Designing a nanobody against nitrogen regulatory protein PII

The target is nitrogen regulatory protein PII from Sphaerochaeta.

Target sequence: MKKLEIIVSQAIDEDFLHDCKVLRVAQHYTKAVGVLGSGHSVPKMGDEIWPQLNNHYMIVVEDEEMEAIKRIVDNLRKTYPNEGIACFVSSVEAL

Starting nanobody, numbered sequentially rather than by an antibody scheme: DVQLVESGGGLVQPGGSLRLSCAASESILLGGLMAWYRQGPGEQRELVAVISSDGPTYYADSVKGRFTISRDNAKNMVYLLMSNLRPEDTAVYYCNRLSRGPWGQGTQVTVSS

Backbone model:
Amino acid sequence: MKKLEIIVSQAIDEDFLHDCKVLRVAQHYTKAVGVLGSGHSVPKMGDEIWPQLNNHYMIVVEDEEMEAIKRIVDNLRKTYPNEGIACFVSSVEAL
Amino acid sequence: DVQLVESGGGLVQPGGSLRLSCAASESILLGGLMAWYRQGPGEQRELVAVISSDGPTYYADSVKGRFTISRDNAKNMVYLLMSNLRPEDTAVYYCNRLSRGPWGQGTQVTVSS
């Protein structure tokens, strides 16, 4: 099994979930909404702070699901080049 | 902006075949997941098929074994070959990126005696 830590911009969160549902992968997740982070998509400069809000997913998947998940992440990066999505993968065992 | 134009719909008898075409105005779609959707009368739009930029495909259960999605990257085209058509396949068919975007007008497919 693989554990996924996914940090995704709130602007593309619904697209992420839609793509997972359509490809029938990553269907069981825990999501933390409205987290702050520092990443490659830097907010605009000015008198105001424009924090980028993200959602954080923890998802455990079977190894067979990984190819589709990689395609979803790559597709979102190409479709929304100004939005952030990060995916960190580790091997895990469920007790 | 990227434009997607669907064509190839029409009236066909049950058991018949049609090939739908989707023309993309830019090659940027070649790097992504492309999909066909359909919407029947009074129904929600539903996914039909997906094709990855490198070839792998995914199908809704209702069309698996009857429909084939394909792409021609050199022509910026995506296709849906529909075989053994049934009346329940009657719908407006839309081509789009898998991640939701603006919809075109679609192409009407009508399967009737």

All structures and changes in binding described here are predicted, not measured.

Binder P56 in CDR2 rests against target R71, while L30 in CDR1 and Y59 in CDR2 make no lasting contact. What do L30S, P56W and Y59F do together?

Prediction: a large gain, and this mutant becomes the baseline. W56 spreads over target L23, A68 and R71, S30 grazes K78, and F59 makes no steady contact. The broad indole ring probably buries more surface, though this mutant alone cannot assign credit.

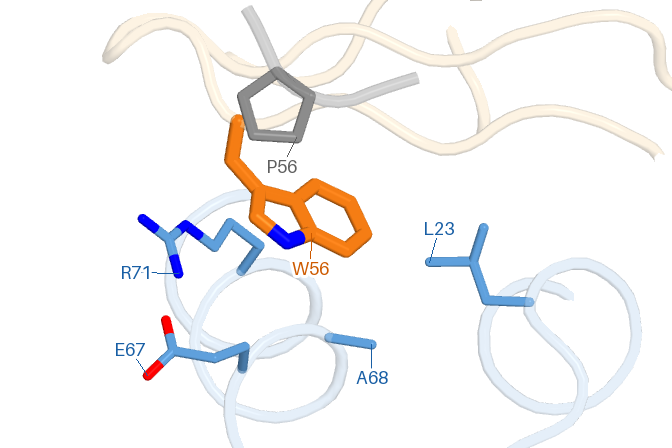
P56W near target L23, A68 and R71, with the old side chain gray, the new one orange and target residues blue. These views use one predicted model apiece and draw its polar contacts as dashes; the text goes by what most predictions agree on, which may be fewer bonds.

Binder S30 grazes target K78, L33 in CDR1 lies against R71 and N75, and L98 in CDR3 touches D19, V22 and L23. How do S30Y, L33Y and L98M fare?

Prediction: the mutant scores below the baseline. Y33 adds a hydrogen bond to target D19 and contact with I72, while Y30 and M98 keep their predecessors' partners. Binder W56 loses target L23 and binder S99 loses D15, so added bulk may displace neighbours.

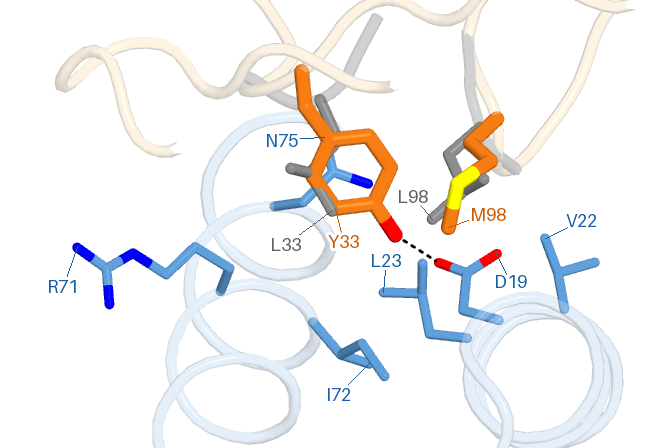
L33Y and L98M among target D19, V22, L23, R71, I72 and N75.

Binder W56 covers target L23, A68 and R71. What follows from W56F?

Prediction: a loss. F56 touches target E67, A68 and R71, and its smaller ring presumably covers the helix less fully.

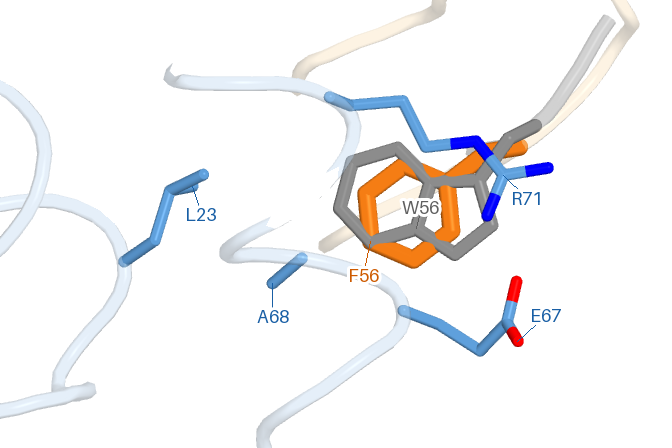
W56F beside target L23, E67, A68 and R71.

Binder L29 in CDR1 has no lasting contact with the target. What is the effect of L29F?

Prediction: a gain, making this the new baseline. F29 has no steady contact either, but binder S52 now hydrogen-bonds to target R71, binder Y58 bonds to the backbone of target L23, and W56 trades L23 for E67. The effect seems indirect, and the contacts do not reveal its cause.

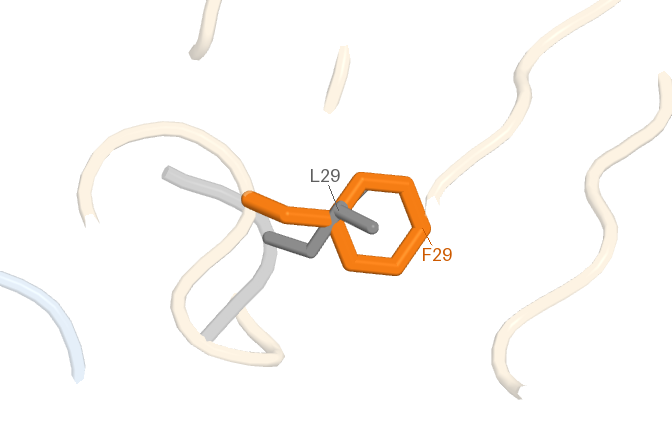
L29F, with no target residue near enough to draw.

Binder S30 brushes target K78 and T79, V50 in CDR2 touches L23, and R100 in CDR3 forms salt bridges with E14 and D15 while leaning on H18. What about S30W, V50F and R100Y?

Prediction: a large loss, with no reliable binding arrangement. Tyrosine cannot supply arginine's charge, and the other rings may crowd the interface, but their effects cannot be separated.

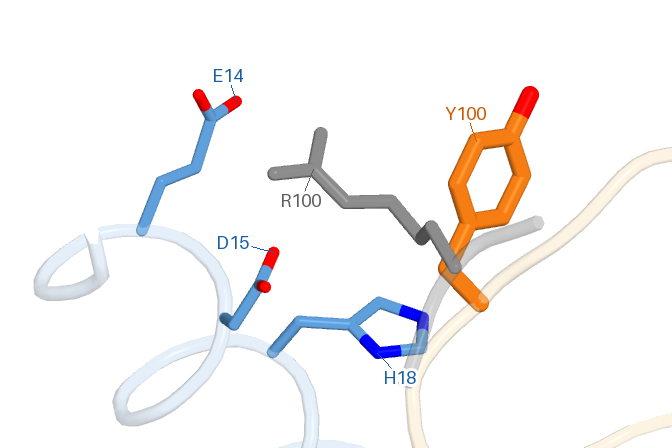
R100Y near target E14, D15 and H18.

Binder G31 in CDR1 grazes target K78, Y58 in CDR2 touches L23 and bonds to its backbone, and L98 lies on D19 and L23. Where do G31Q, Y58W and L98R lead?

Prediction: far below the baseline, with the nanobody's placement uncertain. Losing the tyrosine hydroxyl or putting a charge beside target L23 could each contribute.

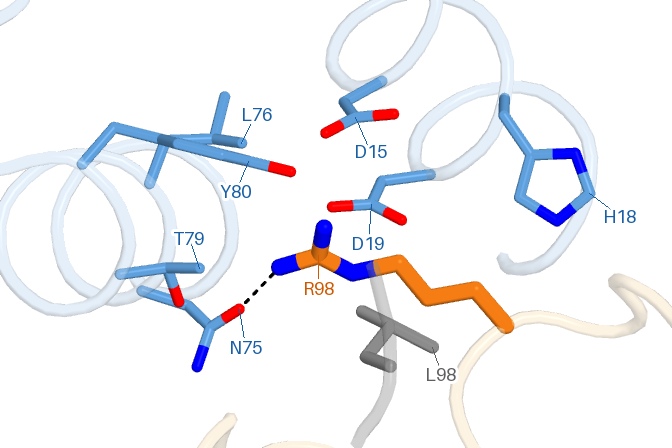
L98R with target D15, H18, D19, N75 and T79.

Binder L33 lies against target R71 and N75, with a backbone hydrogen bond to N75. How does L33F compare?

Prediction: it scores below the baseline. F33 keeps those contacts and adds target L23 and I72, but the hydrogen bonds from binder S52 to target R71 and from Y58 to L23 disappear. The ring may shift the surrounding fit, so extra contacts need not help.

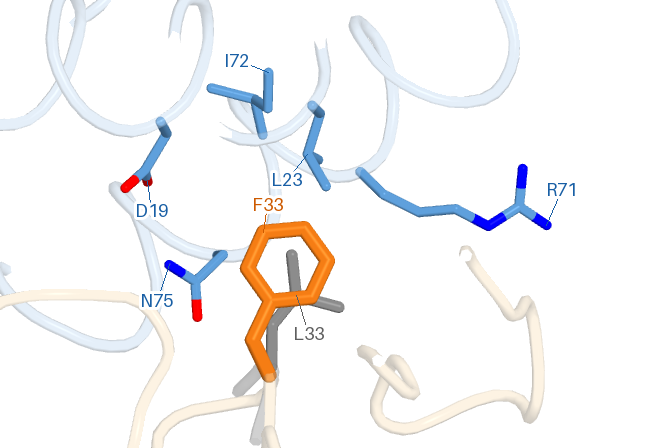
L33F among target D19, L23, R71, I72 and N75.

Binder Y58 both touches target L23 and hydrogen-bonds to its backbone. What does Y58P do?

Prediction: a loss. P58 makes no lasting contact, and binder S52 loses its bond to target R71. Proline probably falls short because it has neither tyrosine's reach nor its hydroxyl.

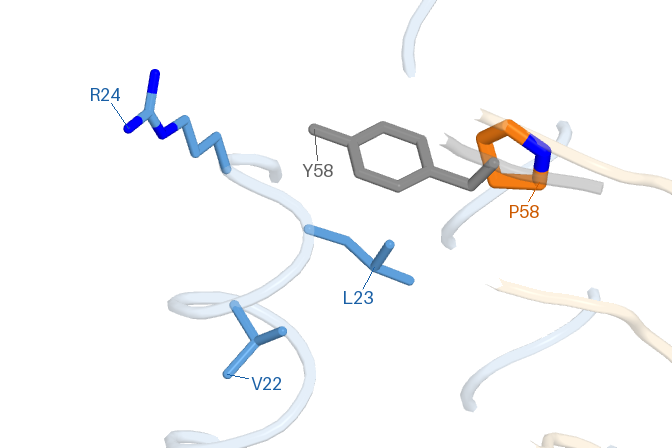
Y58P near target V22, L23 and R24.

Binder G32 in CDR1 skims target N75 and K78, V50 touches L23, and D54 in CDR2 forms a salt bridge with R71. What comes of G32N, V50G and D54F?

Prediction: a large loss, and no dependable model of the complex. The replacements remove a charge partner, a hydrophobic side chain and a flexible glycine at once, and any could matter.

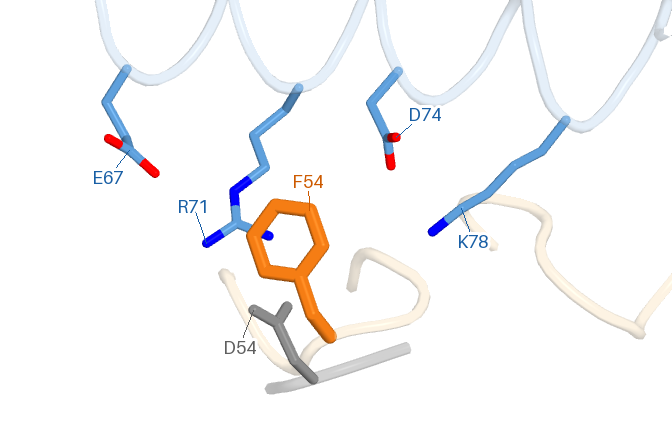
D54F laid onto the baseline's pose, near target E67, R71, D74 and K78.

In this baseline, binder W56 covers target E67, A68 and R71. How does W56H score?

Prediction: far below the baseline. H56 touches only target R71, and several polar contacts elsewhere vanish. A smaller, more polar ring seems unable to cover the patch around target A68.

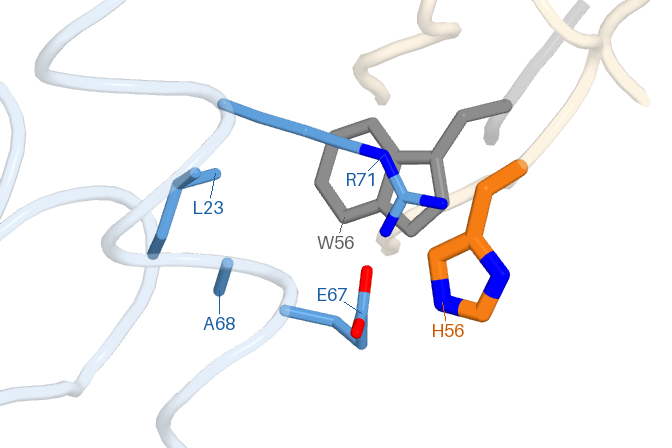
W56H beside target L23, E67, A68 and R71.

Binder G31 grazes target K78, D54 pairs with R71, and W56 spans E67, A68 and R71. What happens with G31P, D54W and W56F?

Prediction: the loss is large, and no convincing arrangement emerges. W56F already scored below an earlier baseline alone, and removing the neighbouring negative charge plausibly adds to the cost.

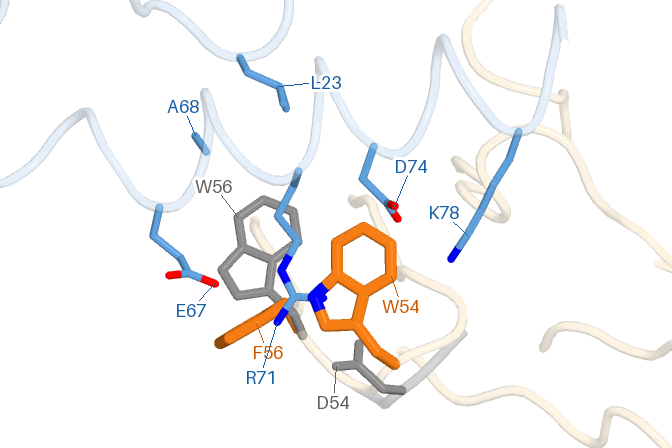
W56F and D54W laid onto the baseline's pose, near target E67, A68, R71 and D74.

Binder S99 in CDR3 hydrogen-bonds to target D19 and N75. What is the result of S99K?

Prediction: the mutant falls below the baseline. K99 loses both bonds and only brushes target H18, although binder R97 gains bonds to N75 and T79. Lysine might seem a natural partner for target D19, but is probably too long for this spot.

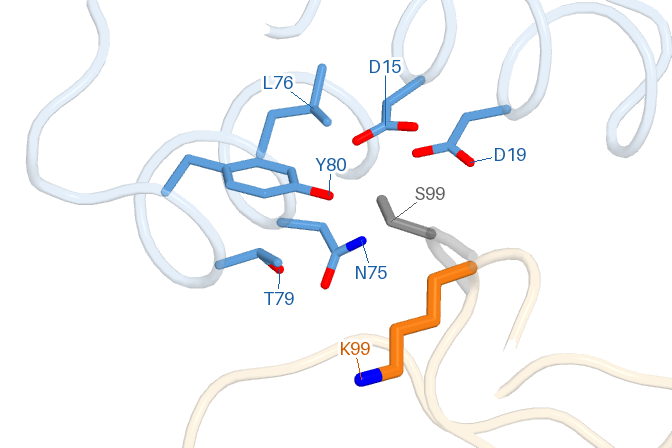
S99K near target D15, D19, N75 and T79.

Binder L33 touches target R71 and N75, L98 touches D19 and L23, and S99 bonds to D19 and N75. How do L33S, L98F and S99I perform?

Prediction: a large loss, leaving the binding position unresolved. Isoleucine lacks serine's hydroxyl, and resizing both leucines may spoil the fit, but no single cause is isolated.

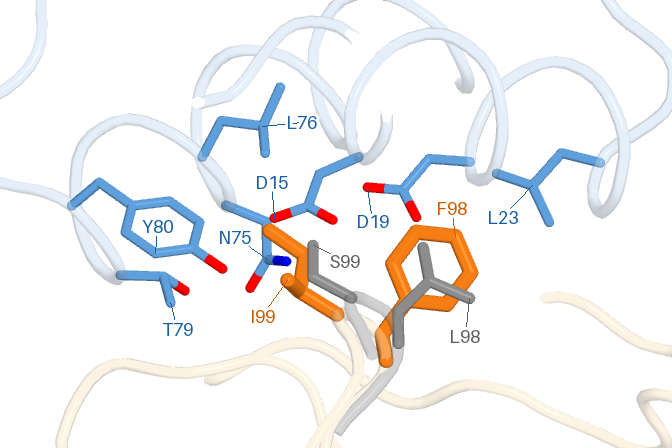
S99I and L98F with target D19, L23, N75 and T79.

Binder Y58 holds target L23, R97 in CDR3 rests on T79, and L98 meets D19 and L23. What do Y58H, R97H and L98N bring?

Prediction: a score far below the baseline, without a trustworthy placement. Two side chains that cover target L23 become more polar, which may be part of the reason.

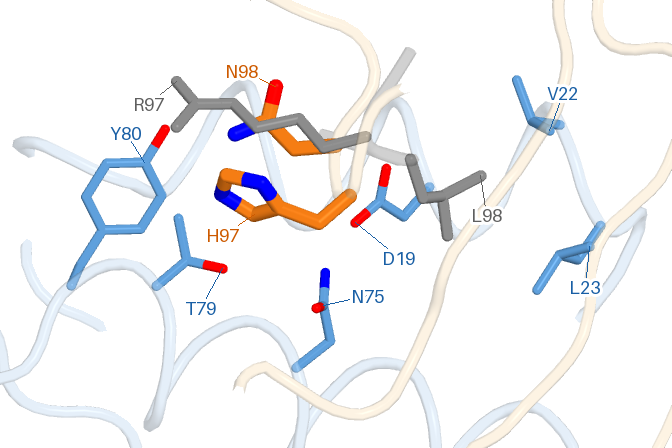
L98N and R97H near target D19, L23, N75 and T79.

Binder W56 lies across target E67, A68 and R71. What does W56P, restoring the starting residue, do?

Prediction: a large loss. P56 reaches only target R71, and hydrogen bonds from binder S52, Y58 and S99 are lost. This isolated reversal suggests that tryptophan supplied much of the first mutant's predicted gain.

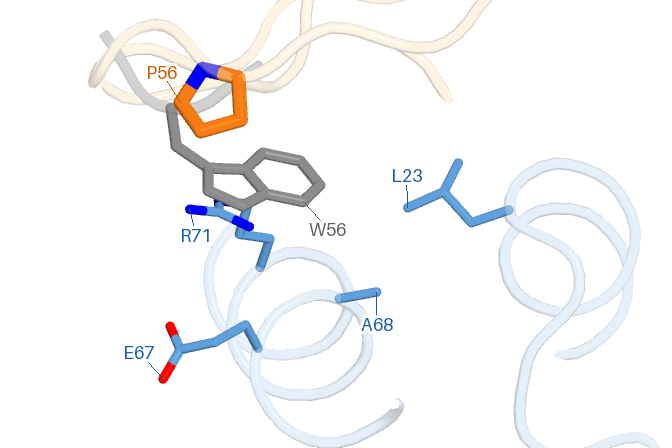
W56P beside target L23, E67, A68 and R71.

Binder S99 links target D19 and N75 through hydrogen bonds. Where does S99D stand?

Prediction: below the baseline. D99 gives up both bonds and settles against target H18. Repulsion from target D19 may contribute, but since lysine also scores lower, the site probably favors a small, neutral hydroxyl.

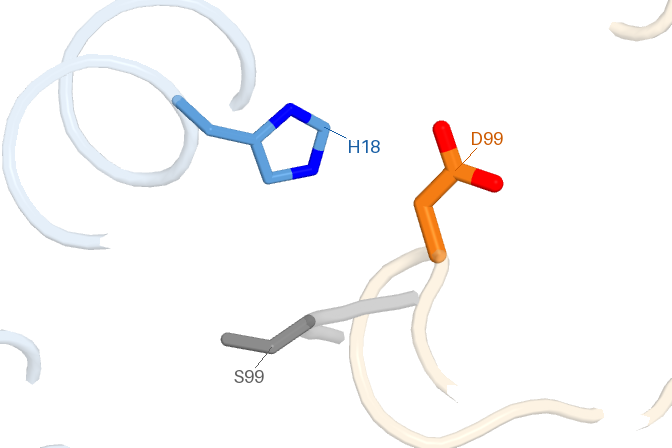
S99D near target H18, with the old binder laid onto the new pose.

Binder L33 meets target R71 and N75, R97 touches T79, and R100 engages E14, D15 and H18. What follows from L33Y, R97Y and R100T?

Prediction: a large loss, with no credible docking arrangement. Threonine cannot form salt bridges, and rings at binder position 33 have scored lower before, though each replacement's share is unknown.

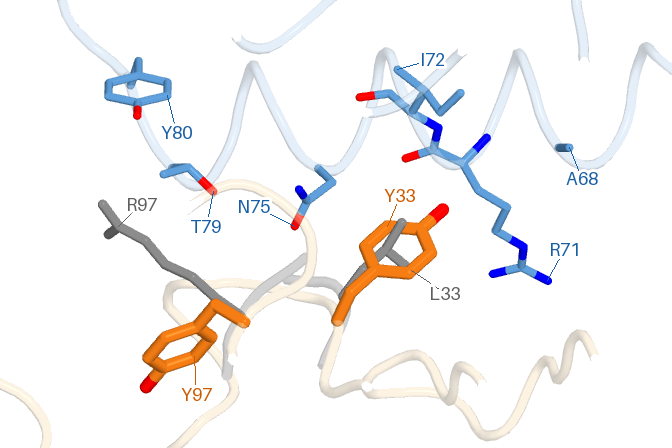
L33Y and R97Y near target R71, I72, N75 and T79.

Binder G31 only skims target K78. How does G31D fare?

Prediction: essentially no change, and the baseline stays. D31 lies against target K78 without forming a salt bridge. Binder R97 gains hydrogen bonds while S99 loses its bond to target N75 and R100 its bridge to E14, so the changes may cancel.

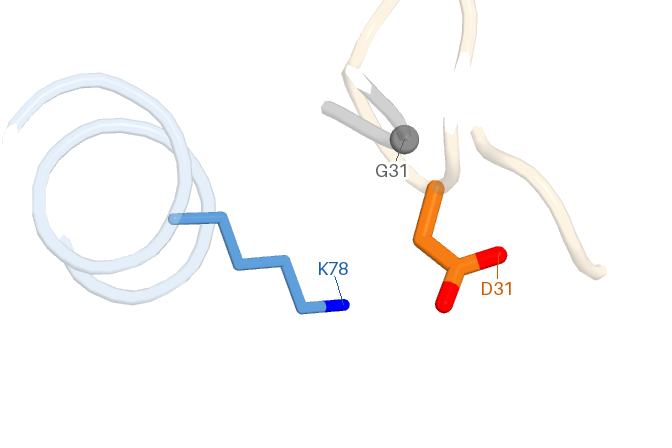
G31D beside target K78.

Binder D54 forms a salt bridge with target R71. What is the effect of D54N?

Prediction: the mutant scores far below the baseline. N54 only grazes target R71, and binder S52 loses its bond to that arginine. Asparagine is nearly the same shape as aspartate, so the missing negative charge is the likely cause.

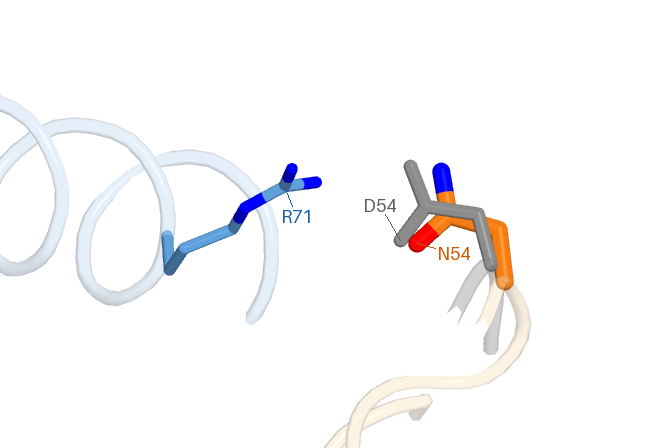
D54N beside target R71.

The best design carries L29F, L30S, P56W and Y59F, a large predicted gain over the start, with a confidently modelled interface.

Final sequence: DVQLVESGGGLVQPGGSLRLSCAASESIFSGGLMAWYRQGPGEQRELVAVISSDGWTYFADSVKGRFTISRDNAKNMVYLLMSNLRPEDTAVYYCNRLSRGPWGQGTQVTVSS

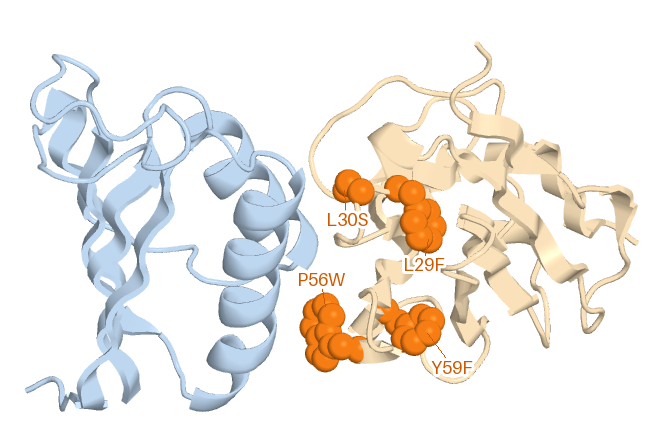
The final complex, with the target pale blue, the binder pale orange and side chains that differ from the start as orange spheres.

The predictions favor a binder that surrounds target R71, with a negative charge at position 54, a hydrogen bond from S52, and tryptophan at 56 extending over target E67 and A68. They prefer leucine to a ring at binder position 33, tyrosine at 58 against target L23, and serine at 99 between target D19 and N75. Phenylalanine at binder position 29 appears to help indirectly.

Binder V50 and L98 on target L23, R97 on T79, and R100 on E14 and D15 also carry the modelled interface, though they were replaced only in combinations. The predictions argue against shrinking binder residue 56, neutralizing 54, putting proline at 58, or placing either charge at 99.